# Side-chain changes in an antibody Fv against a DUF3718 protein

The target is a DUF3718 domain-containing protein from Gammaproteobacteria.

Target sequence: MKFFASILASFLVVMTLSYSPAVKSADVGALLAGICDNVAADNKGRFRKKLKEAGVKLRDIYDGISCGGQNLVRHAIKTGSAKTGAYIVKRMPASHFAGSGDAEWATGNGFADSPIVTAIAER

Starting Fv, numbered sequentially along each chain: VH: QITLKESGPTLVKPTQTLTLTCTFSGFSLSRKNVGASWIRQPPGKALEWLASIKNNDKKYNNPSLKSRLTVTKDTSKNQVVLTMTNMDPVDTATYYCARVLIFTSDFQFINIWGQGTLVTVSS VL: DIQMTQSPSSLSTSVGDRVTITCRASQDINQLLAWYQQKPGKAPKLLIYAASFLQSGVASRFSGSGSGTDFTFTISSLQPEDVATYFCQQSRAYPWTFGQGTKLEIK

Here is the predicted structure of the unmutated complex.
């Protein structure tokens, strides 16, 4: 990692050739943790912003998101994140939930009353 | 459920060309955040990455084998094809295809493997 | 090419024990490291990606840590079904490369 690249190459090219330091999404861990934390905080706005900043659509990368070993909708159920959880359910194809076992998992883990379970059932 | 299945010959003679097909089920290869890879594992040895093809059809081959490898994608058949020329007994291995999730240009990982197919190269 | 070196190459221990496997990259790979489990005759299974993120559906006894060049994979309490070969893989640069694997057995 070359912190200096953006400042030092600036003067070389004045410069500017420091390769666009391909501003990576700054940290892979920070991206994934940000998604998980904003869902846990029931912060729909920041959750959507994290996806937008990464340039991804939820349905495309959902299968690769894990929060403490849980898929994202189960993470939302576990954390009581009703607004963000309902948003997640609406943004996924209805067919995603058929046979997923998410509602059964929620019931078996003491979350039968979650509004997110209701949202899944209404899809 | 997403699955990958490798198909093709299990026995090939030295100097022949191997063609393997990987068929994706439960997921479309036309989606923007998906790629595929081929990996092989000689009996009792480490895994070796062979080639990848990304959602924009950009291809990457292992430099140690690059002149022998061709990878193509047919999104209408939901298939990825590996062609490997001039097979030799040292190429005897289990060949796997794998799905790659692409979160950003700099962050991607293999999240699902096919069951693998053993290819024996022998007279 | 980025070389991935695992340690140990094999390990025999008891049910309930803590297992630690290390992986070292020859160059900085940031957090772009995955850990896989492969049981005999089966395809590899992703356990951990981005060095420390547990794949959904994977048991919580599995964990990973590290960044840069030094990475650790841990099983907090070994179970009988954990008998397998474990290996790391970097995706920082092509060619993607794998560790040689650690064969885990129960004595």
């Amino acid at each position: 990692m070359k912190f200096f690249a953006s400042i030092l190459a600036s003067f070389l090219v004045v410069m500017t050739l420091s390769y666009s330091p391909a501003v990576k999404s700054a940290d892979v861990g920070a991206l994934l943790a940000g998604i998980c934390d904003n869902v846990a905080a029931d912060n729909k706005g920041r959750f959507r912003k994290k996806l937008k900043e990464a340039g991804v659509k939820l349905r495309d990368i959902y299968d690769g998101i894990s929060c403490g070993g849980q898929n994202l909708v189960r993470h939302a159920i576990k954390t009581g994140s009703a607004k963000t959880g309902a948003y997640i359910v609406k943004r996924m194809p209805a067919s995603h939930f058929a046979g997923s076992g998410d509602a059964e998992w929620a019931t078996g883990n003491g979350f039968a009353d979650s509004p997110i379970v209701t949202a899944i059932a209404e899809r | 459920q997403i699955t990958l299945k490798e198909s093709g010959p299990t026995l090939v003679k030295p100097t022949q060309t191997l063609t393997l097909t990987c068929t994706f089920s439960g997921f479309s290869l036309s989606r923007k955040n998906v790629g595929a890879s081929w990996i092989r594992q000689p009996p009792g040895k480490a895994l070796e990455w062979l080639a990848s093809i990304k959602n924009n059809d950009k291809k990457y081959n292992n430099p140690s084998l690059k002149s022998r490898l061709t990878v193509t994608k047919d999104t209408s058949k939901n298939q990825v094809v590996l062609t490997m020329t001039n097979m030799d007994p040292v190429d005897t291995a289990t060949y796997y295809c794998a799905r790659v999730l692409i979160f950003t240009s700099d962050f991607q990982f293999i999240n699902i493997w096919g069951q693998g197919t053993l290819v024996t190269v022998s007279s | 090419d980025i070389q991935m070196t695992q340690s140990p190459s094999s390990l025999s221990t008891s049910v309930g024990d803590r297992v630690t496997i290390t992986c070292r990259a020859s160059q900085d790979i940031n957090q772009l490291l995955a850990w896989y489990q492969q049981k005999p005759g089966k395809a590899p299974k992703l356990l951990i990606y981005a060095a420390s993120f547990l794949q959904s559906g994977v048991a919580s006894r599995f964990s990973g840590s590290g960044s840069g060049t030094d990475f650790t994979f841990t099983i907090s309490s070994l179970q009988p079904e954990d008998v397998a070969t474990y290996f790391c893989q970097q995706s920082r640069a092509y060619p993607w490369t794998f560790g040689q694997g650690t064969k885990l057995e129960i004595k």

All structures and binding outcomes here are computational predictions, not laboratory measurements.

## CDR-L1 and the aromatic contacts

The first mutant carries VL N30D, at a CDR-L1 position with no stable target contact. The change improves predicted binding, and the mutant becomes the parent for subsequent changes. The aspartate hydrogen-bonds to target S25 and rests against S25 and A26. A carboxylate is a good acceptor for a serine hydroxyl, which probably explains the gain.

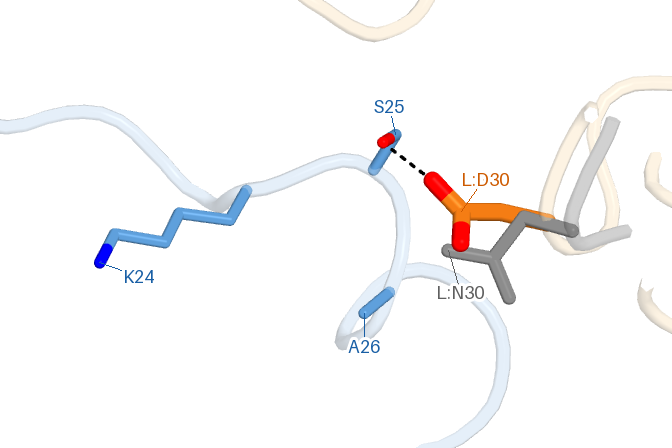
VL N30D beside target K24, S25 and A26, with the old side chain gray, the new one orange and target residues blue. These views use one predicted model apiece and draw its polar contacts as dashes; the text counts only contacts that most of the models share.

The next mutant combines VH N33D, I102L and F107N with VL F53L. In the parent, VH N33 meets target D60, VH I102 grazes target I61, and the phenylalanines share target L32, with VH F107 also reaching V28 and VL F53 reaching G29. The predicted outcome is a large loss of engagement, and the parent stands. No reliable complex emerges, so the cause is uncertain, though removing two rings and placing an acid beside target D60 are both plausible liabilities.

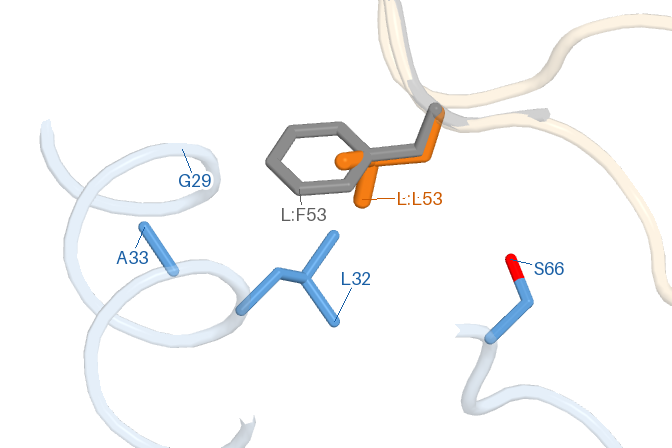
VL F53L, overlaid on the parent's pose, with target G29, L32, A33 and S66.

VH K32N, V34M and T104S are evaluated with VL Y49E. VH K32 brushes target D60, VH V34 has no lasting contact, and VH T104 touches target V23 and bonds to its backbone. The framework residue VL Y49 lies against target L32 and hydrogen-bonds to G64 and S66. The computed verdict is favorable, and all four changes are kept. VH S104 preserves the threonine's contacts, VH N32 and M34 only skim target D60, and VL E49 loses the tyrosine's interactions. Elsewhere, VH D106, VH F107 and VL S56 gain packing with target K24, V23 and N71, respectively, while VH F103 loses some packing and VL S56 a hydrogen bond. The gain may reflect this redistribution, but no single change can be credited.

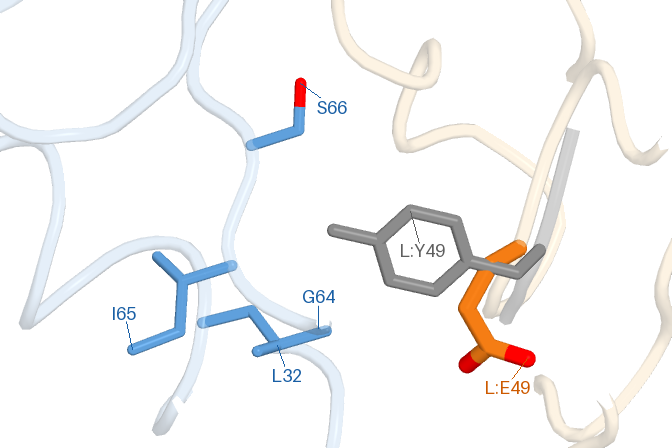
VL Y49E with target L32, G64, I65 and S66.

VH F103N and F107W alter two CDR-H3 rings, the first touching target I61 and the second target V23, V28 and L32. The resulting Fv is predicted to bind far more loosely than the parent and is dropped. It cannot be placed with confidence. Asparagine may offer too little nonpolar surface, or tryptophan too much bulk.

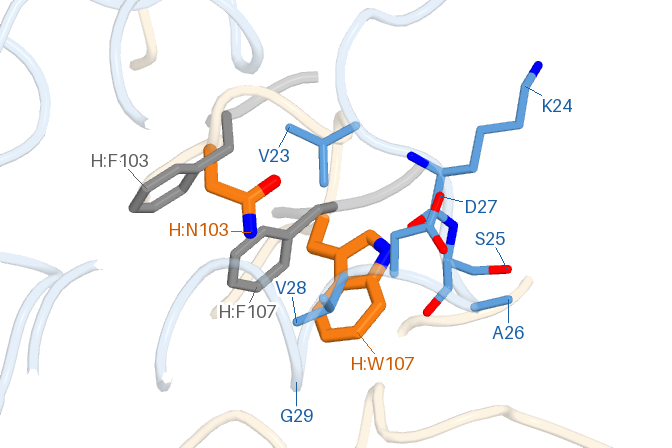
VH F103N and F107W, overlaid on the parent's pose, with target residues V23 to G29.

## Polar contacts and the interface rim

VL Q31E replaces a CDR-L1 glutamine that lightly touches target V28 and G29. Its effect is to reduce predicted binding sharply, so the parent remains. The glutamate only grazes target A26, while VH N33 loses target D60 and VH S104 loses target V23. Because size hardly changes, the likely cause is the added charge or the missing amide donor.

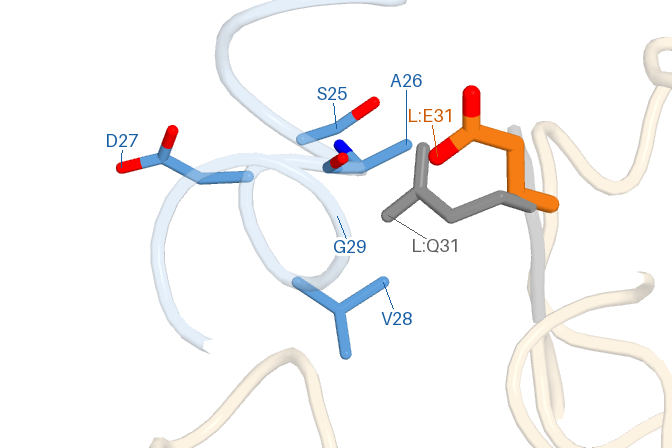
VL Q31E with target residues S25 to G29.

In CDR-H3, VH R99Q and L101Y change two partners of target D63, which forms a salt bridge with the arginine and lies against the leucine. The modelled result is a large loss, and neither change is kept. The bound arrangement is uncertain. Glutamine cannot replace the charge pairing and tyrosine may crowd the site, but their effects cannot be separated.

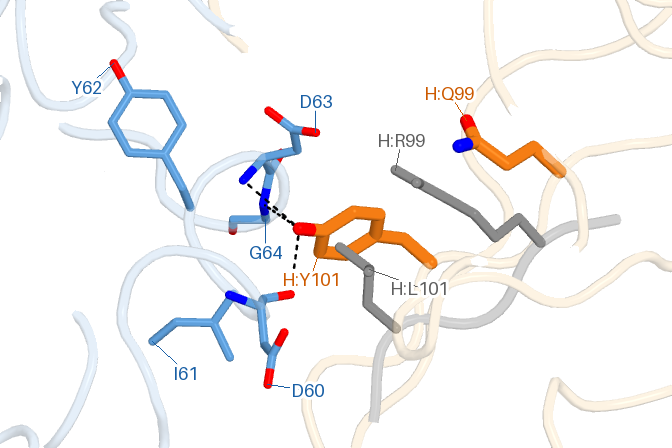
VH R99Q and L101Y with target residues D60 to G64.

VH K58D reverses the charge of a CDR-H2 residue with no persistent target contact, and the accompanying VH I102V shortens a side chain that skims target I61. The prediction is favorable, making this mutant the parent. Neither new residue holds a target contact, although VL L54 gains a backbone hydrogen bond with target G69. The local contacts do not explain the improvement.

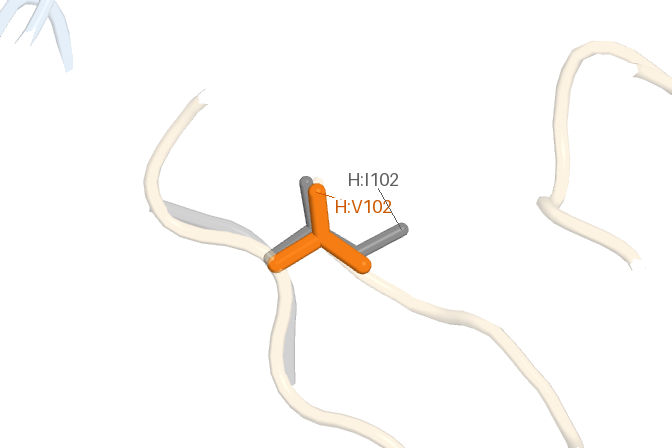
VH I102V, with no target residue near enough to be drawn.

## CDR-L2 and the tip of CDR-H3

VH N33Q and F103Y are combined with VL F53I and S56H. VH N33 contacts target D60 and I61, and VH F103 covers target I61, G64 and I65. VL F53 lies over target G29, L32 and A33, while VL S56 touches target N71 and bonds through its backbone to target S66. This Fv is expected to be a much looser binder than the parent and is set aside. With no dependable structure, disrupted packing at the two phenylalanines is only one possible explanation.

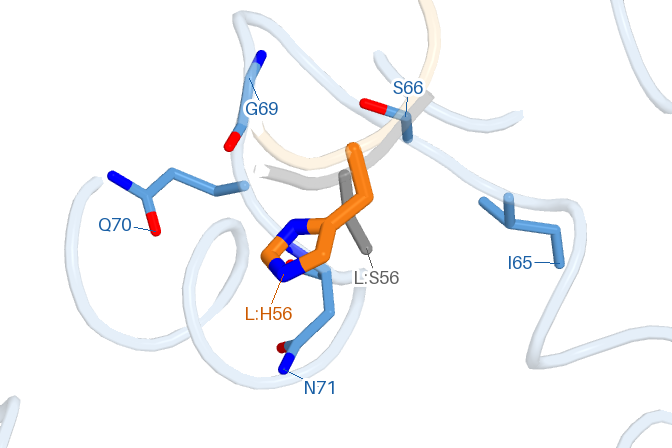
VL S56H with target I65, S66, G69, Q70 and N71.

VH S104I and VL S56T enlarge two serines, the first bonded to the backbone of target V23 and the second contacting target S66 and N71. Together they greatly weaken predicted binding, and the parent is retained. The threonine keeps those contacts and adds others. The isoleucine exchanges target V23 for V28 and L31, while VH F107 loses target V23 and L32 and VL R92 loses its bond to target S25. The missing hydroxyl at VH 104 is a reasonable suspect, since both serine and threonine make the V23 bond, but that change is not tested alone.

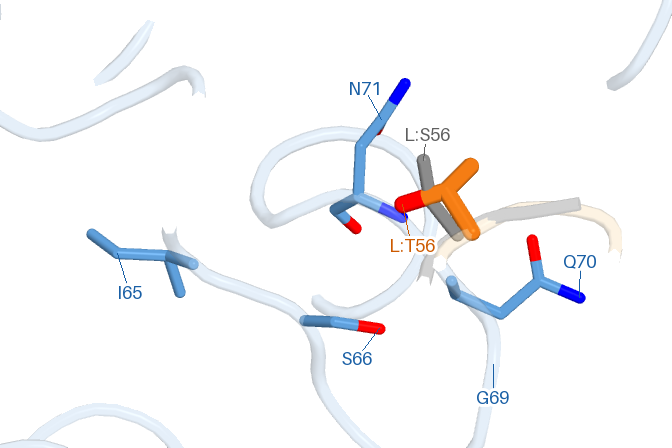
VL S56T with target I65, S66, G69, Q70 and N71.

VL F53L now appears by itself, replacing the ring over target G29, L32 and A33. The outcome for computed engagement is a large loss, and the phenylalanine stays. Leucine reaches only target L32. VH S104 also loses its bond to target V23, and VH D106 parts from target K24 and S25. A broad, flat ring probably covers the small glycine and alanine of this helix better than a branched side chain can.

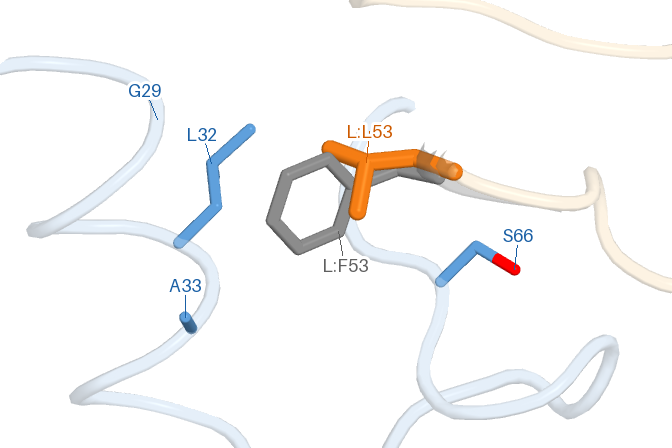
VL F53L with target G29, L32, A33 and S66.

Another mutant joins VH N32D and F103R to VL F53L and S56R. The parent's residues contact, respectively, target D60 (faintly), the I61/G64/I65 patch, the G29/L32/A33 patch, and S66 and N71. The prediction is strongly unfavorable, and the parent stands. No trustworthy complex is obtained. VL F53L is already costly alone, and arginine on a nonpolar patch may add to the penalty.

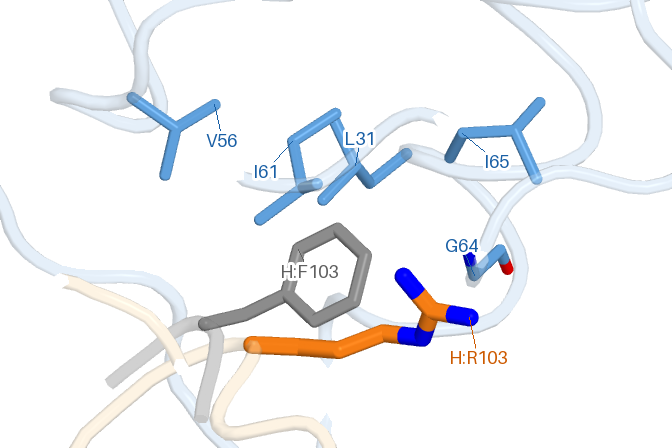
VH F103R, overlaid on the parent's pose, with target L31, V56, I61, G64 and I65.

## Around target R59, D60 and D63

VH L101E replaces the leucine against target D63, while VL Q31S shortens a glutamine that, in this parent, hydrogen-bonds to the backbone of target G29. The mutant is modelled as a far looser binder and is not carried forward. Its placement is unresolved, but glutamate could repel target D63, and serine may be too short to reach target G29.

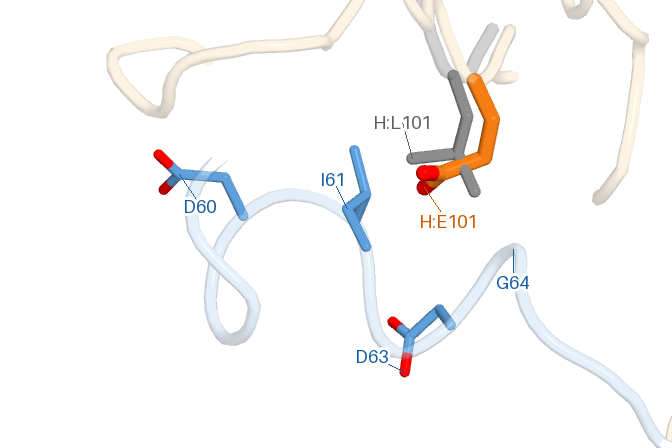
VH L101E, overlaid on the parent's pose, with target D60, I61, D63 and G64.

VH N111K changes a CDR-H3 residue in marginal contact with target D63. It lowers predicted binding steeply, leaving the parent in place. The lysine hydrogen-bonds to the backbone of target D63 without forming a salt bridge. Meanwhile, VH N33 loses target I61 and VH F107 loses target V23 and L32, suggesting that the new bond comes at the expense of more valuable packing.

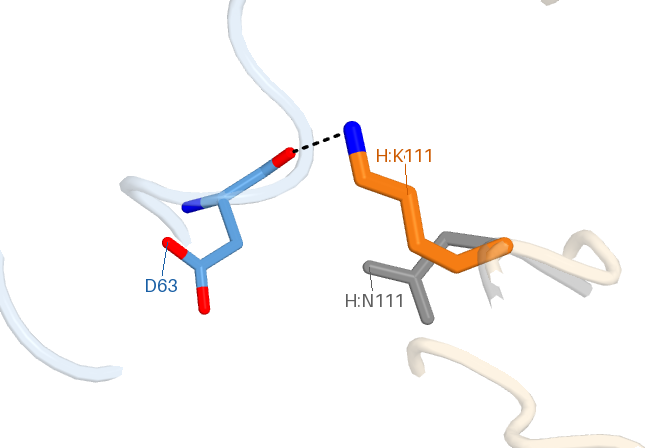
VH N111K with target D63.

VH N32Y and VL F53W enlarge the asparagine that brushes target D60 and the ring covering target G29, L32 and A33. The predicted outcome is a large loss, and neither is adopted. The Fv shifts on the target, with the tyrosine against target R59 and the tryptophan against target L32 and I65. VH R31 gives up its bond to target R59 and takes over the D63 salt bridge from VH R99. Either bulky residue could drive this displacement.

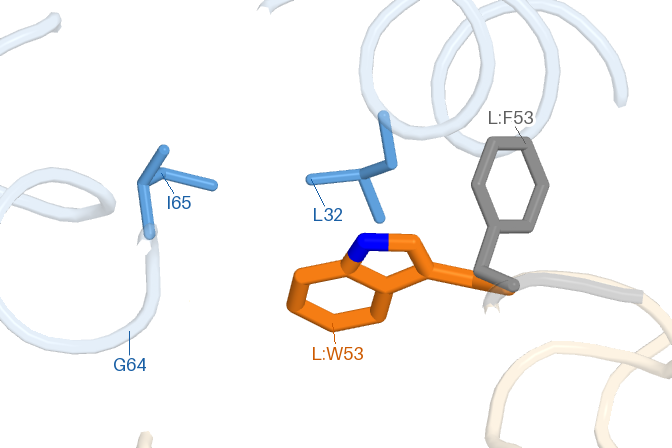
VL F53W with target L32, G64 and I65, the parent overlaid on the mutant's pose.

## The interface as a whole

The best design carries VH K32N, V34M, K58D, I102V and T104S with VL N30D and Y49E. Its complex is confidently modelled, and it is predicted to bind far better than the starting Fv.

Final sequence: VH: QITLKESGPTLVKPTQTLTLTCTFSGFSLSRNNMGASWIRQPPGKALEWLASIKNNDDKYNNPSLKSRLTVTKDTSKNQVVLTMTNMDPVDTATYYCARVLVFSSDFQFINIWGQGTLVTVSS VL: DIQMTQSPSSLSTSVGDRVTITCRASQDIDQLLAWYQQKPGKAPKLLIEAASFLQSGVASRFSGSGSGTDFTFTISSLQPEDVATYFCQQSRAYPWTFGQGTKLEIK

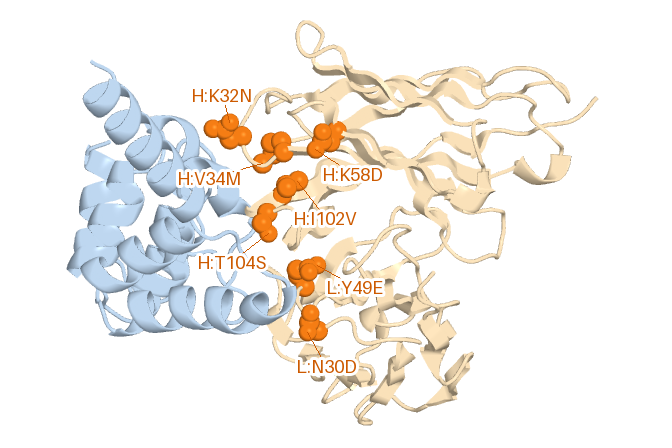
The final complex, with the target pale blue, the Fv pale orange and side chains that differ from the start as orange spheres.

The predictions favor phenylalanines on the target's nonpolar patches: VL F53 over target G29, L32 and A33, VH F103 over target I61, G64 and I65, and VH F107 over target V23, V28 and L32. The evidence is firmest for VL F53, the only one changed alone.

Around this core, they favor an aspartate at VL 30 for target S25 and a neutral glutamine at VL 31 for target G29. Less directly, they support a small hydroxyl side chain at VH 104 for target V23, and VH R99 and L101 beside target D63. VH R31 and N33 meet target R59 to I61, while the backbone of VL L54, S56 and G57 holds the target loop at S66 and G69.

The predictions argue against leucine at VL 53, glutamate at VL 31 and lysine at VH 111. Combined changes also caution against polar or bulkier replacements for the three rings, and against acids at VH 32, 33 or 101, which face target D60 and D63.